# A nanobody against a bacterial muconolactone isomerase domain-containing protein

An arginine stood out from a helix of the target, a bacterial muconolactone isomerase domain-containing protein. Its long stem offered a surface for packing and its tip a positive charge. The binder was a 126-residue nanobody, numbered here sequentially rather than by an antibody scheme. All structures and binding changes below were computed, not observed in experiments.

Target sequence: MPKTNGILTILSRKPSVNAEQIMKVMPAEIRATVKLYLEGKIQQWFMQADGGGVIFILNCKEVEEARGIIEGLPFSTESLVDEQYIPIGPLLPLGILLDDKKPE

Starting nanobody: QVQLQESGGGLVQAGGSLRLSCAASGNIAIIIFMGWYRQAPGKERELVASIFDDGDTKYADSVKGRFTISRDNAKNTVYLQMNSLKPEDTAVYYCAAIIIPADADPGNLGAGRLYWGQGTQVTVSS

Backbone model:
């Protein structure tokens, strides 16, 4: 029974980075992330409503695996973003209701 | 504002060929990805072929060697040459693209958007 279904990753534009720096790298970033999605490594992605960040759900069990993937992306190699990694999994109370091995 | 228009679908006999086209138009800065998906009745939509702005291509195993994707950057158009068609290729074919619109906020980390065409029917008769 898995405790972690993925790694939620938040990329945030660093305060010192201007729009020109972002746009120069944006095409390469999008290309790399779409390729990861097609390879099944990115489960889902979202844009933060203010445009200052993107959120990925990665198909990884460990933060270090997710970090290896994300740190290889152009925004990270060009030091344009800060990264946060949050392991995520099913809500345990609901999982108990769905798990046929639950005592009761 | 940005629109994708497919063309070239139709009815063809098994063993025949068709060429699909998809033209992107509107307020476009950069096209990162263009590809073809297909959906047969009762099946999920599947990627058939794709091409990235760096020229990298990918094909579904079921179409390798029979289908070829290509791109005319001057016309913002992607083509799918479909040879040796089989009845199992029968589906609605959808063009998809990841595009940065020309009016995108340049500081926005999520500037690219996914666009879909309306679909074109390909029917391969026995």
């Amino acid at each position: 029974m898995p405790k972690t279904n993925g790694i939620l990753t938040i990329l945030s534009r660093k305060p010192s980075v201007n729009a020109e720096q972002i746009m120069k790298v944006m095409p390469a970033e999008i290309r790399a992330t779409v390729k990861l999605y097609l390879e099944g490594k990115i489960q889902q992605w979202f844009m933060q409503a203010d445009g200052g960040g993107v959120i990925f759900i990665l198909n990884c069990k460990e933060v270090e695996e997710a970090r290896g993937i994300i740190e290889g992306l152009p925004f990270s190699t060009e030091s344009l973003v800060d990264e946060q990694y949050i392991p995520i999994g099913p809500l345990l109370p609901l999982g108990i209701l769905l798990d046929d091995k639950k005592p009761e | 504002q940005v629109q994708l228009q497919e063309s070239g679908g139709g009815l063809v006999q098994a063993g025949g060929s068709l060429r699909l086209s998809c033209a992107a138009s509107g307020n476009i800065a950069i096209i990162i990805f263009m590809g073809w998906y297909r959906q047969a009745p009762g099946k999920e939509r599947e990627l058939v072929a794709s091409i990235f702005d760096d020229g990298d291509t990918k094909y579904a195993d079921s179409v390798k060697g029979r289908f070829t994707i290509s791109r005319d950057n001057a016309k913002n158009t992607v083509y799918l040459q479909m040879n040796s068609l089989k009845p199992e290729d029968t589906a609605v074919y959808y063009c998809a693209a990841i595009i940065i619109p020309a009016d995108a906020d340049p500081g926005n980390l999520g500037a690219g958007r996914l666009y879909w065409g309306q679909g074109t029917q390909v029917t391969v008769s026995s």

That arginine, target Arg31, formed salt bridges with Asp53 and Asp54 of the binder's CDR2 loop, while binder Asp54 and Asp56 paired with target Lys35. Binder Ile32 and Phe52 lay along the same helix. CDR3 reached a neighboring patch, where binder Leu109 nestled among target Ile22, Gly52, Gly53 and Phe75. Each trial mutated the baseline, meaning the best design so far.

## Trial 1: A29K, I30V and N108K

Carrying A29K, I30V and N108K, the binder was predicted to attach more firmly, and it became the baseline. In CDR1, Lys29 reached target Met23, which alanine had not, while the shorter Val30 lost contact with target Pro27. In CDR3, Lys108 rested against target Gly51 as asparagine had. The new methionine contact may have helped, but no mutation was tested alone.

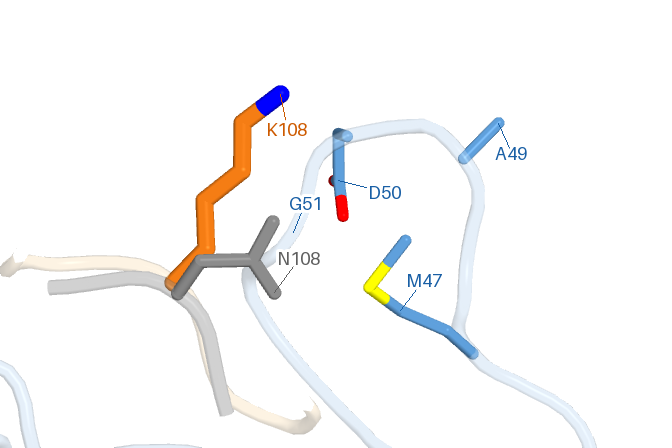
N108K beside target Met47, Asp50 and Gly51, with the old side chain in gray, the new one in orange and target residues in blue. Only one of the repeated predictions is pictured each time, with dashes for its possible hydrogen bonds; the text counts only contacts that most of the models share.

## Trial 2: I32Y, D53E and G107P

The binder with I32Y, D53E and G107P was expected to bind far less avidly than the baseline, and it could not be placed reliably. Binder Ile32 had fitted against target Pro27, Ile30 and Arg31, Asp53 had paired with that arginine, and the Gly107 backbone had hydrogen-bonded to target Arg13. A bulky ring, a longer acid or a rigid proline could each have disturbed these arrangements.

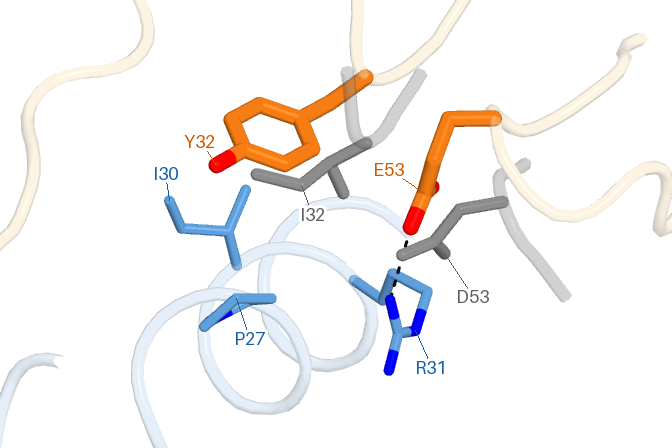
I32Y and D53E near target Pro27, Ile30 and Arg31.

## Trial 3: S50D, G107Y and G112L

Against the baseline, S50D, G107Y and G112L gave much weaker predicted binding, with no dependable structure. Binder Ser50 had only grazed target Leu38, and Gly112 target Ile30. A charge beside leucine, or large side chains replacing the two CDR3 glycines, may have been hard to accommodate.

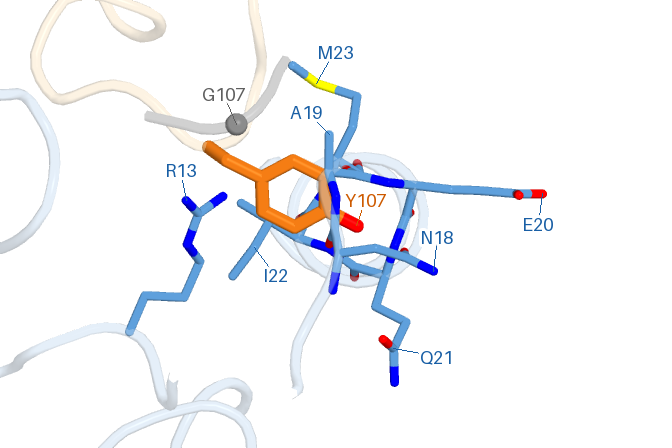
G107Y laid onto the earlier design's pose, near target Arg13, Ala19, Ile22 and Met23.

## Trial 4: K58R

Calculations indicated that K58R favored complex formation, so it was carried forward. In CDR2, Lys58 had made no lasting contact. Arg58 lay along target Lys35 and formed a salt bridge with target Glu39. Its longer reach and broad charged tip apparently outweighed both the like charge nearby and the loss of binder Leu109's contact with target Ser12.

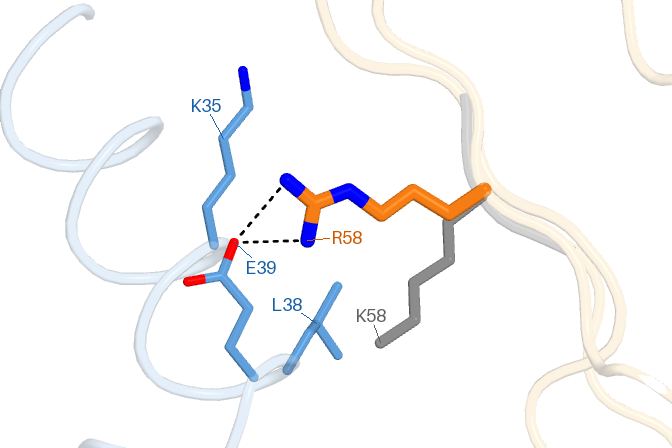
K58R beside target Lys35, Leu38 and Glu39.

## Trial 5: R58N, I99V and G112F

The computed verdict on R58N, I99V and G112F was reduced binding. The short, neutral Asn58 gave up the contacts with target Lys35 and Glu39, and binder position 99 stayed clear of the target. Phe112 gained packing against target Ile30 and Trp45, but binder Ala111 lost target Met26. The missing salt bridge was a plausible cost, though not an isolated one.

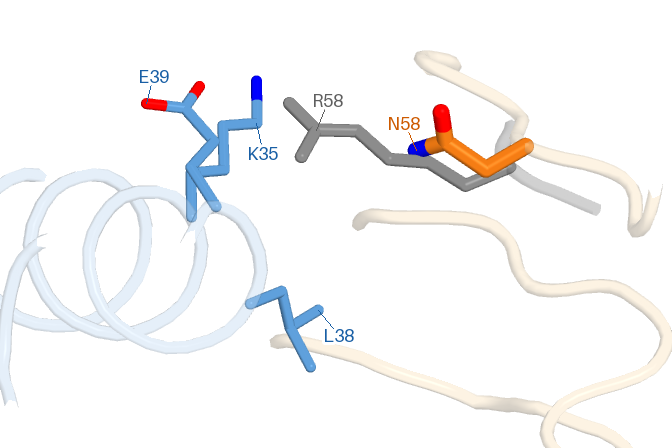
R58N beside target Lys35, Leu38 and Glu39.

## Trial 6: F52L

With F52L, the binder was predicted to attach less firmly. Its Phe52 ring had spanned target Arg31, Val34, Lys35 and Leu38, whereas leucine reached only Lys35. The neighbors shifted too: framework Leu47 lost target Leu38, and binder Arg58 moved from Lys35 toward that leucine. Hydrophobicity alone seemed insufficient here without the breadth of the ring.

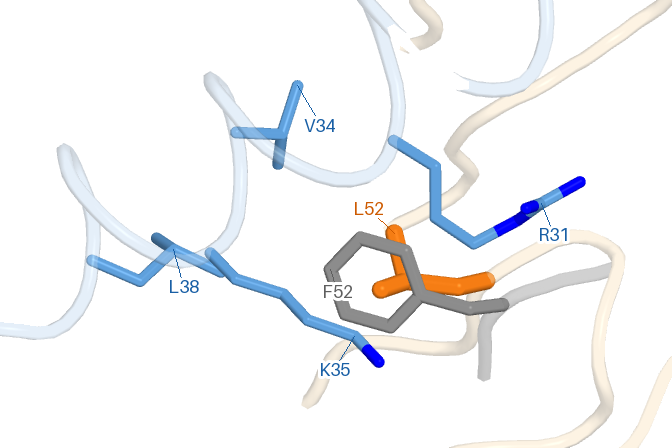
F52L against target Arg31, Val34, Lys35 and Leu38.

## Trial 7: I98M, L109F and G110A

The I98M, L109F and G110A variant was expected to bind less avidly than the baseline. Binder Met98 traded target Val34 for Ile30, and Ala110 merely brushed target Met26. Phe109 kept leucine's contacts and added target Arg13, Val54 and Val81. However, binder Pro106 left target Ala19 and Met23, and Lys108 left target Gly51, suggesting that fuller packing at one spot came with a displaced loop.

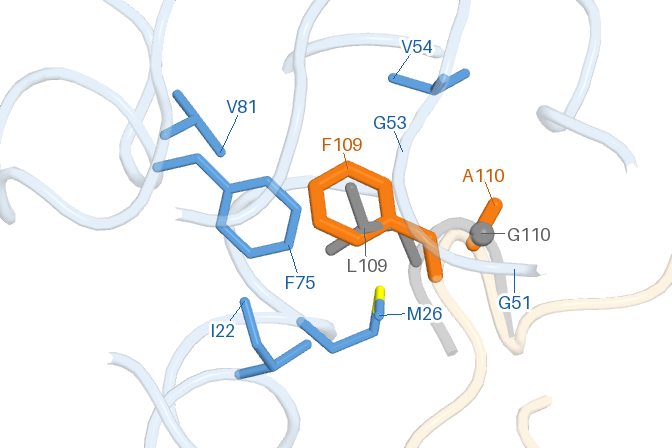
L109F and G110A among target Ile22, Met26, Val54, Phe75 and Val81.

## Trial 8: L109I

L109I and the baseline were about equivalent in predicted binding, so leucine stayed. Ile109 preserved the packing and the backbone hydrogen bond to target Gly51, adding target Arg13 and Val54, while binder Ala111 lost target Met26. The pocket appeared to accept either branching pattern.

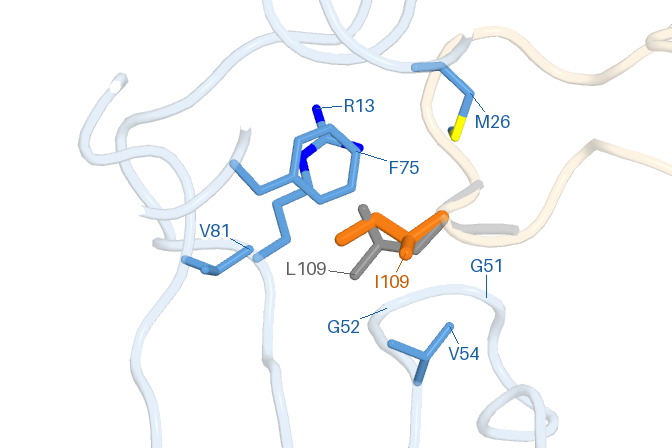
L109I near target Arg13, Gly51, Val54 and Phe75.

## Trial 9: I98F, P106R and G107N

Calculations indicated that I98F, P106R and G107N strongly disfavored complex formation. Binder Phe98 kept target Val34 and added Ile30, and Asn107 retained the backbone hydrogen bond to target Arg13. Arg106 held target Met23 but lost Ala19. Elsewhere, binder Asp53 stopped packing against target Arg31, and Ile100 against target Met26. These modest shifts did not readily explain so large a drop.

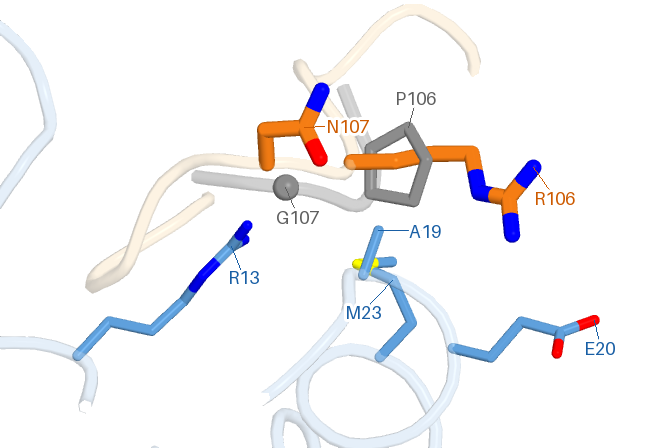
P106R and G107N near target Arg13, Ala19, Glu20 and Met23.

## Trial 10: R58N, G110F and L114R

For R58N, G110F and L114R, the predicted verdict was reduced binding. Asn58 again forfeited the salt bridge to target Glu39, and binder position 114 made no steady contact. Phe110 reached target Glu29, Ile30, Thr33 and Val54, but binder Pro106 lost target Ala19 and Met23. As in trial 5, an added ring did not rescue a design lacking Arg58.

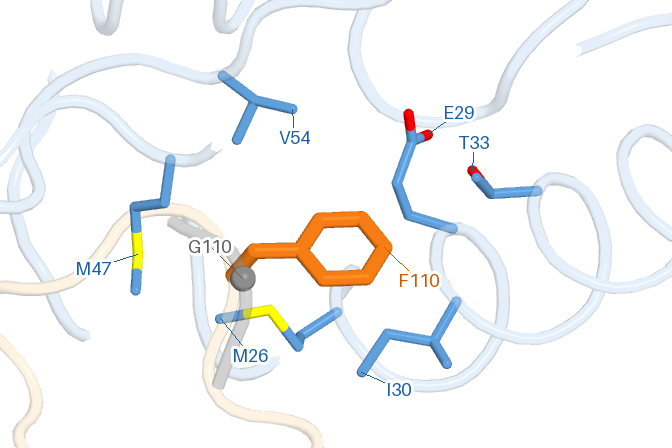
G110F among target Met26, Glu29, Ile30, Thr33 and Val54.

## Trial 11: D54I, R58K and A111T

Carrying D54I, R58K and A111T, the binder was predicted to attach far less firmly. Its Ile54 still touched target Arg31 but could not form aspartate's salt bridges to Arg31 and Lys35. Lys58 made no steady contact, while Thr111 kept target Met26. Binder Phe52, Asp53 and Asp56 also lost some packing, suggesting that CDR2 loosened as its charge pairs disappeared.

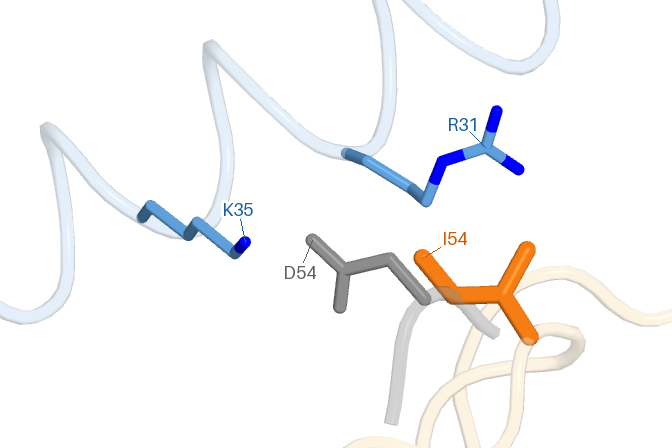
D54I beside target Arg31 and Lys35.

## Trial 12: L109I, G110N and R113E

The binder with L109I, G110N and R113E was expected to bind more avidly, and it became the baseline. Ile109 kept the pocket contacts and, with binder Lys108, gained target Met47. Asn110 settled against target Ile30, while position 113 made no steady contact before or after. Binder Pro106 lost its packing, and Gly107 its hydrogen bond to target Arg13. Because L109I alone had been neutral, the gain probably involved the other mutations or their combination with it.

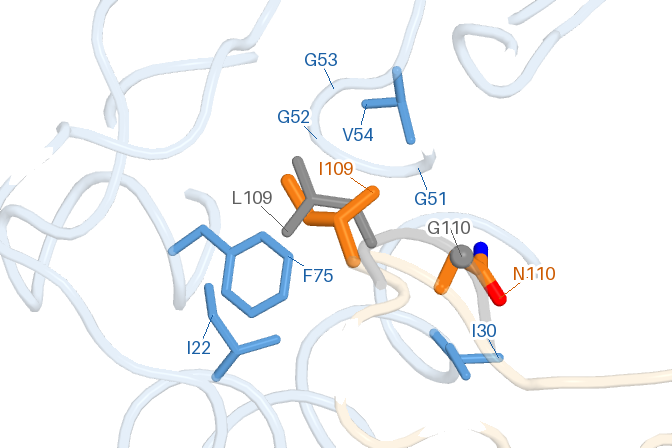
L109I and G110N near target Ile22, Ile30, Gly51 and Phe75.

## Trial 13: R58E, I98K and G112W

Compared with the baseline, R58E, I98K and G112W gave far weaker computed binding and no trustworthy placement. Glu58 would have put an acid near target Glu39, and Lys98 a charge where isoleucine had covered target Val34. Trp112 added considerable bulk near target Ile30. Any of these could have contributed.

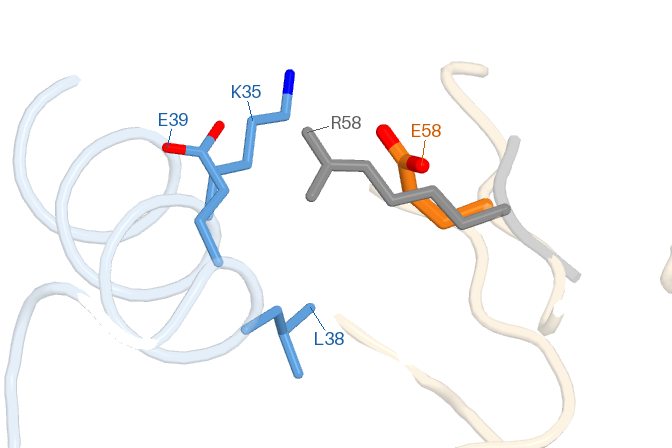
R58E near target Lys35, Leu38 and Glu39.

## Trial 14: R58K, I109L and E113Y

Calculations indicated that R58K, I109L and E113Y disfavored complex formation. Binder Lys58 only skimmed target Glu39, consistent with arginine's advantage in trial 4. Leu109 shifted toward target Ser12 and Arg13, losing Met47 and the backbone hydrogen bond to Gly51. Binder Asn110 also left target Ile30, and Tyr113 found no partner.

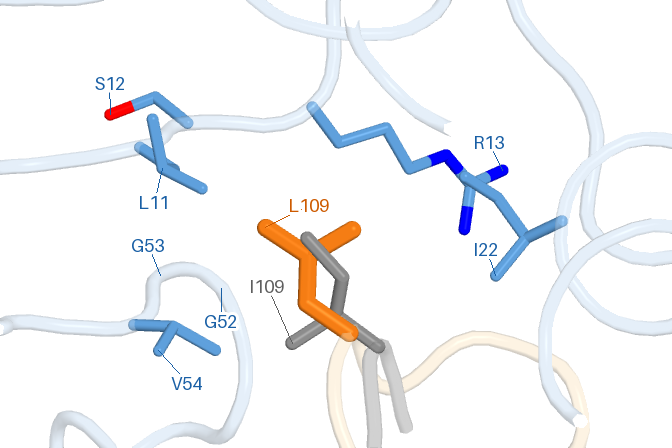
I109L near target Ser12, Arg13, Ile22, Gly53 and Val54.

## Trial 15: F52Y, R58L and I100D

The modelled verdict on F52Y, R58L and I100D was greatly reduced binding, with the complex left uncertain. Tyr52 added a hydroxyl to a well-packed ring, and Leu58 could not pair with target Glu39. Asp100 placed a charge where isoleucine had covered the nonpolar target residues Met26, Pro27 and Ile30. Their separate costs could not be assigned.

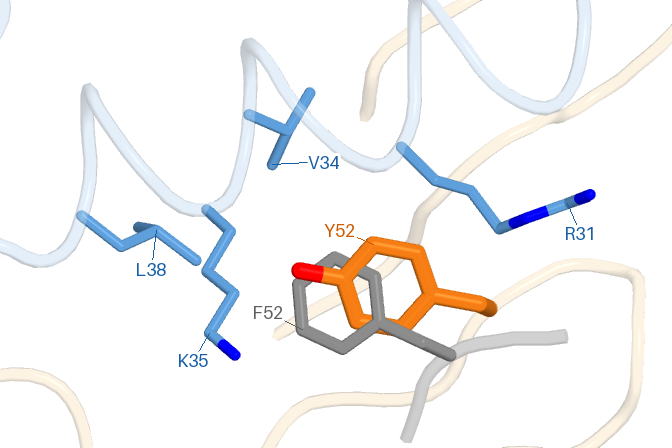
F52Y near target Arg31, Val34, Lys35 and Leu38.

## Trial 16: I32F

With I32F alone, the binder was predicted to attach far less firmly, and no credible pose emerged. Its Ile32 had sat against target Pro27, Ile30 and Arg31. Tyrosine here had accompanied a similar loss in trial 2, and since phenylalanine has no hydroxyl, the size or shape of the ring was the likely problem.

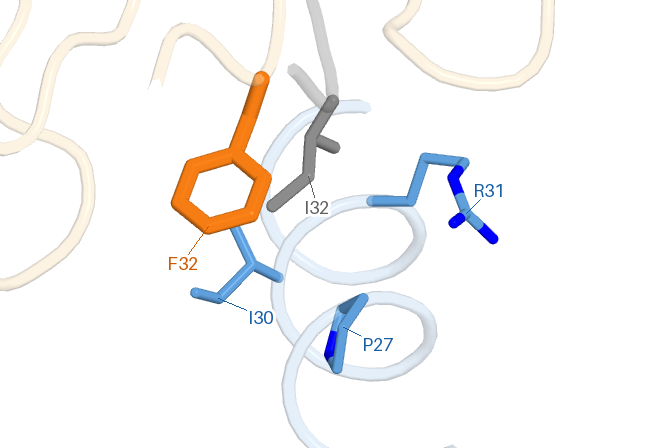
I32F near target Pro27, Ile30 and Arg31.

## Trial 17: P106I, G107D and I109S

The P106I, G107D and I109S variant was expected to bind less avidly than the baseline. Binder Ile106 gained packing on target Ala19, Ile22, Met23 and Met26, and Asp107 formed a salt bridge with target Arg13. Ser109, however, lost the pocket contacts and the backbone hydrogen bond, only brushing target Met47. Binder Lys29, Phe52 and Lys108 also lost contacts. The gains nearby apparently could not repay these losses.

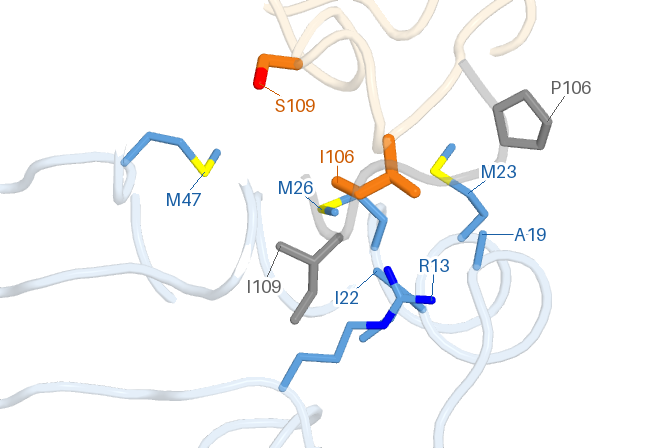
I109S and P106I, with the old binder laid onto the new pose, near target Arg13, Ile22, Met23 and Met47.

## Trial 18: N110V

N110V was much weaker than the baseline in predicted binding. Binder Val110 contacted target Met47 instead of Ile30, while Lys108 and Ile109 both lost Met47, and Ile109 also lost target Gly52. Binder Gly107 regained its hydrogen bond to target Arg13, evidently without compensating. Valine branches close to the backbone and may have resisted a loop shape that glycine and asparagine adopt easily.

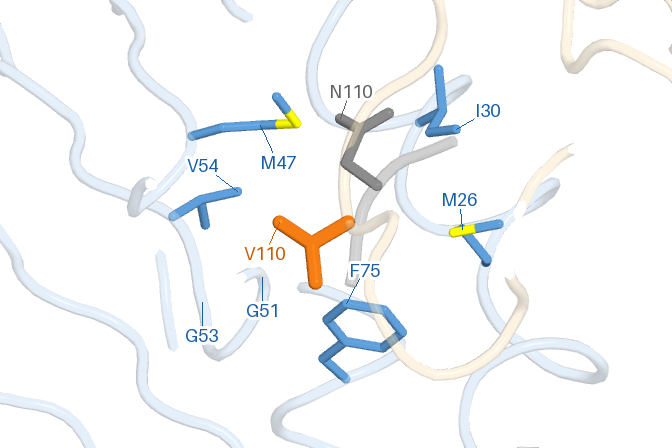
N110V among target Met26, Ile30, Met47 and Val54.

## Trial 19: F52Y, I100G and G107E

Calculations indicated that F52Y, I100G and G107E strongly disfavored complex formation, and they yielded no reliable arrangement. Gly100 removed the side chain covering target Met26, Pro27 and Ile30, while Glu107 added bulk and charge near target Arg13. As in trial 15, binder positions 52 and 100 changed together, so neither could be blamed alone.

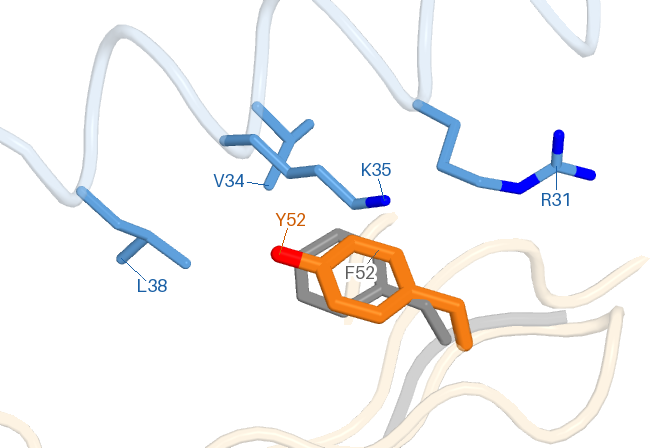
F52Y beside target Arg31, Val34, Lys35 and Leu38.

## The final design

The best design came from trial 12 and carried A29K, I30V, K58R, N108K, L109I, G110N and R113E. It was predicted to bind far better than the starting nanobody, and its interface was modelled with confidence.

Final nanobody: QVQLQESGGGLVQAGGSLRLSCAASGNIKVIIFMGWYRQAPGKERELVASIFDDGDTRYADSVKGRFTISRDNAKNTVYLQMNSLKPEDTAVYYCAAIIIPADADPGKINAGELYWGQGTQVTVSS

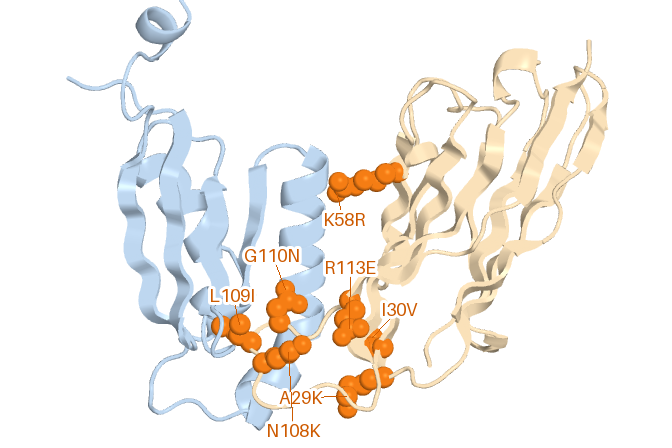
The final complex, with the target in pale blue, the binder in pale orange and side chains that differ from the start as orange spheres.

## What this target wanted from a binder

Along the target helix, the predictions favored shape and charge together. Single mutations supported a compact isoleucine at binder position 32, a broad phenylalanine at 52 and an arginine at 58 reaching target Glu39. Binder aspartates 53, 54 and 56 complemented target Arg31 and Lys35, and isoleucines 98 and 100 covered the helix's nonpolar face, although these were changed only in combinations or, for Asp56, not at all.

In CDR3, the predictions favored leucine or isoleucine at 109, packed between target Ile22 and Phe75 with its backbone bonded to target Gly51. Asparagine at 110 belonged to the best combination, and glycine was also tolerated.

The clearest things to avoid were an aromatic ring at binder position 32, shrinking Phe52 to leucine and valine at 110. Every variant that replaced Arg58, Ile100 or Gly107 also fared worse in the predictions, though always with other mutations present. Added contacts were a poor guide on their own, since they often came with lost contacts elsewhere.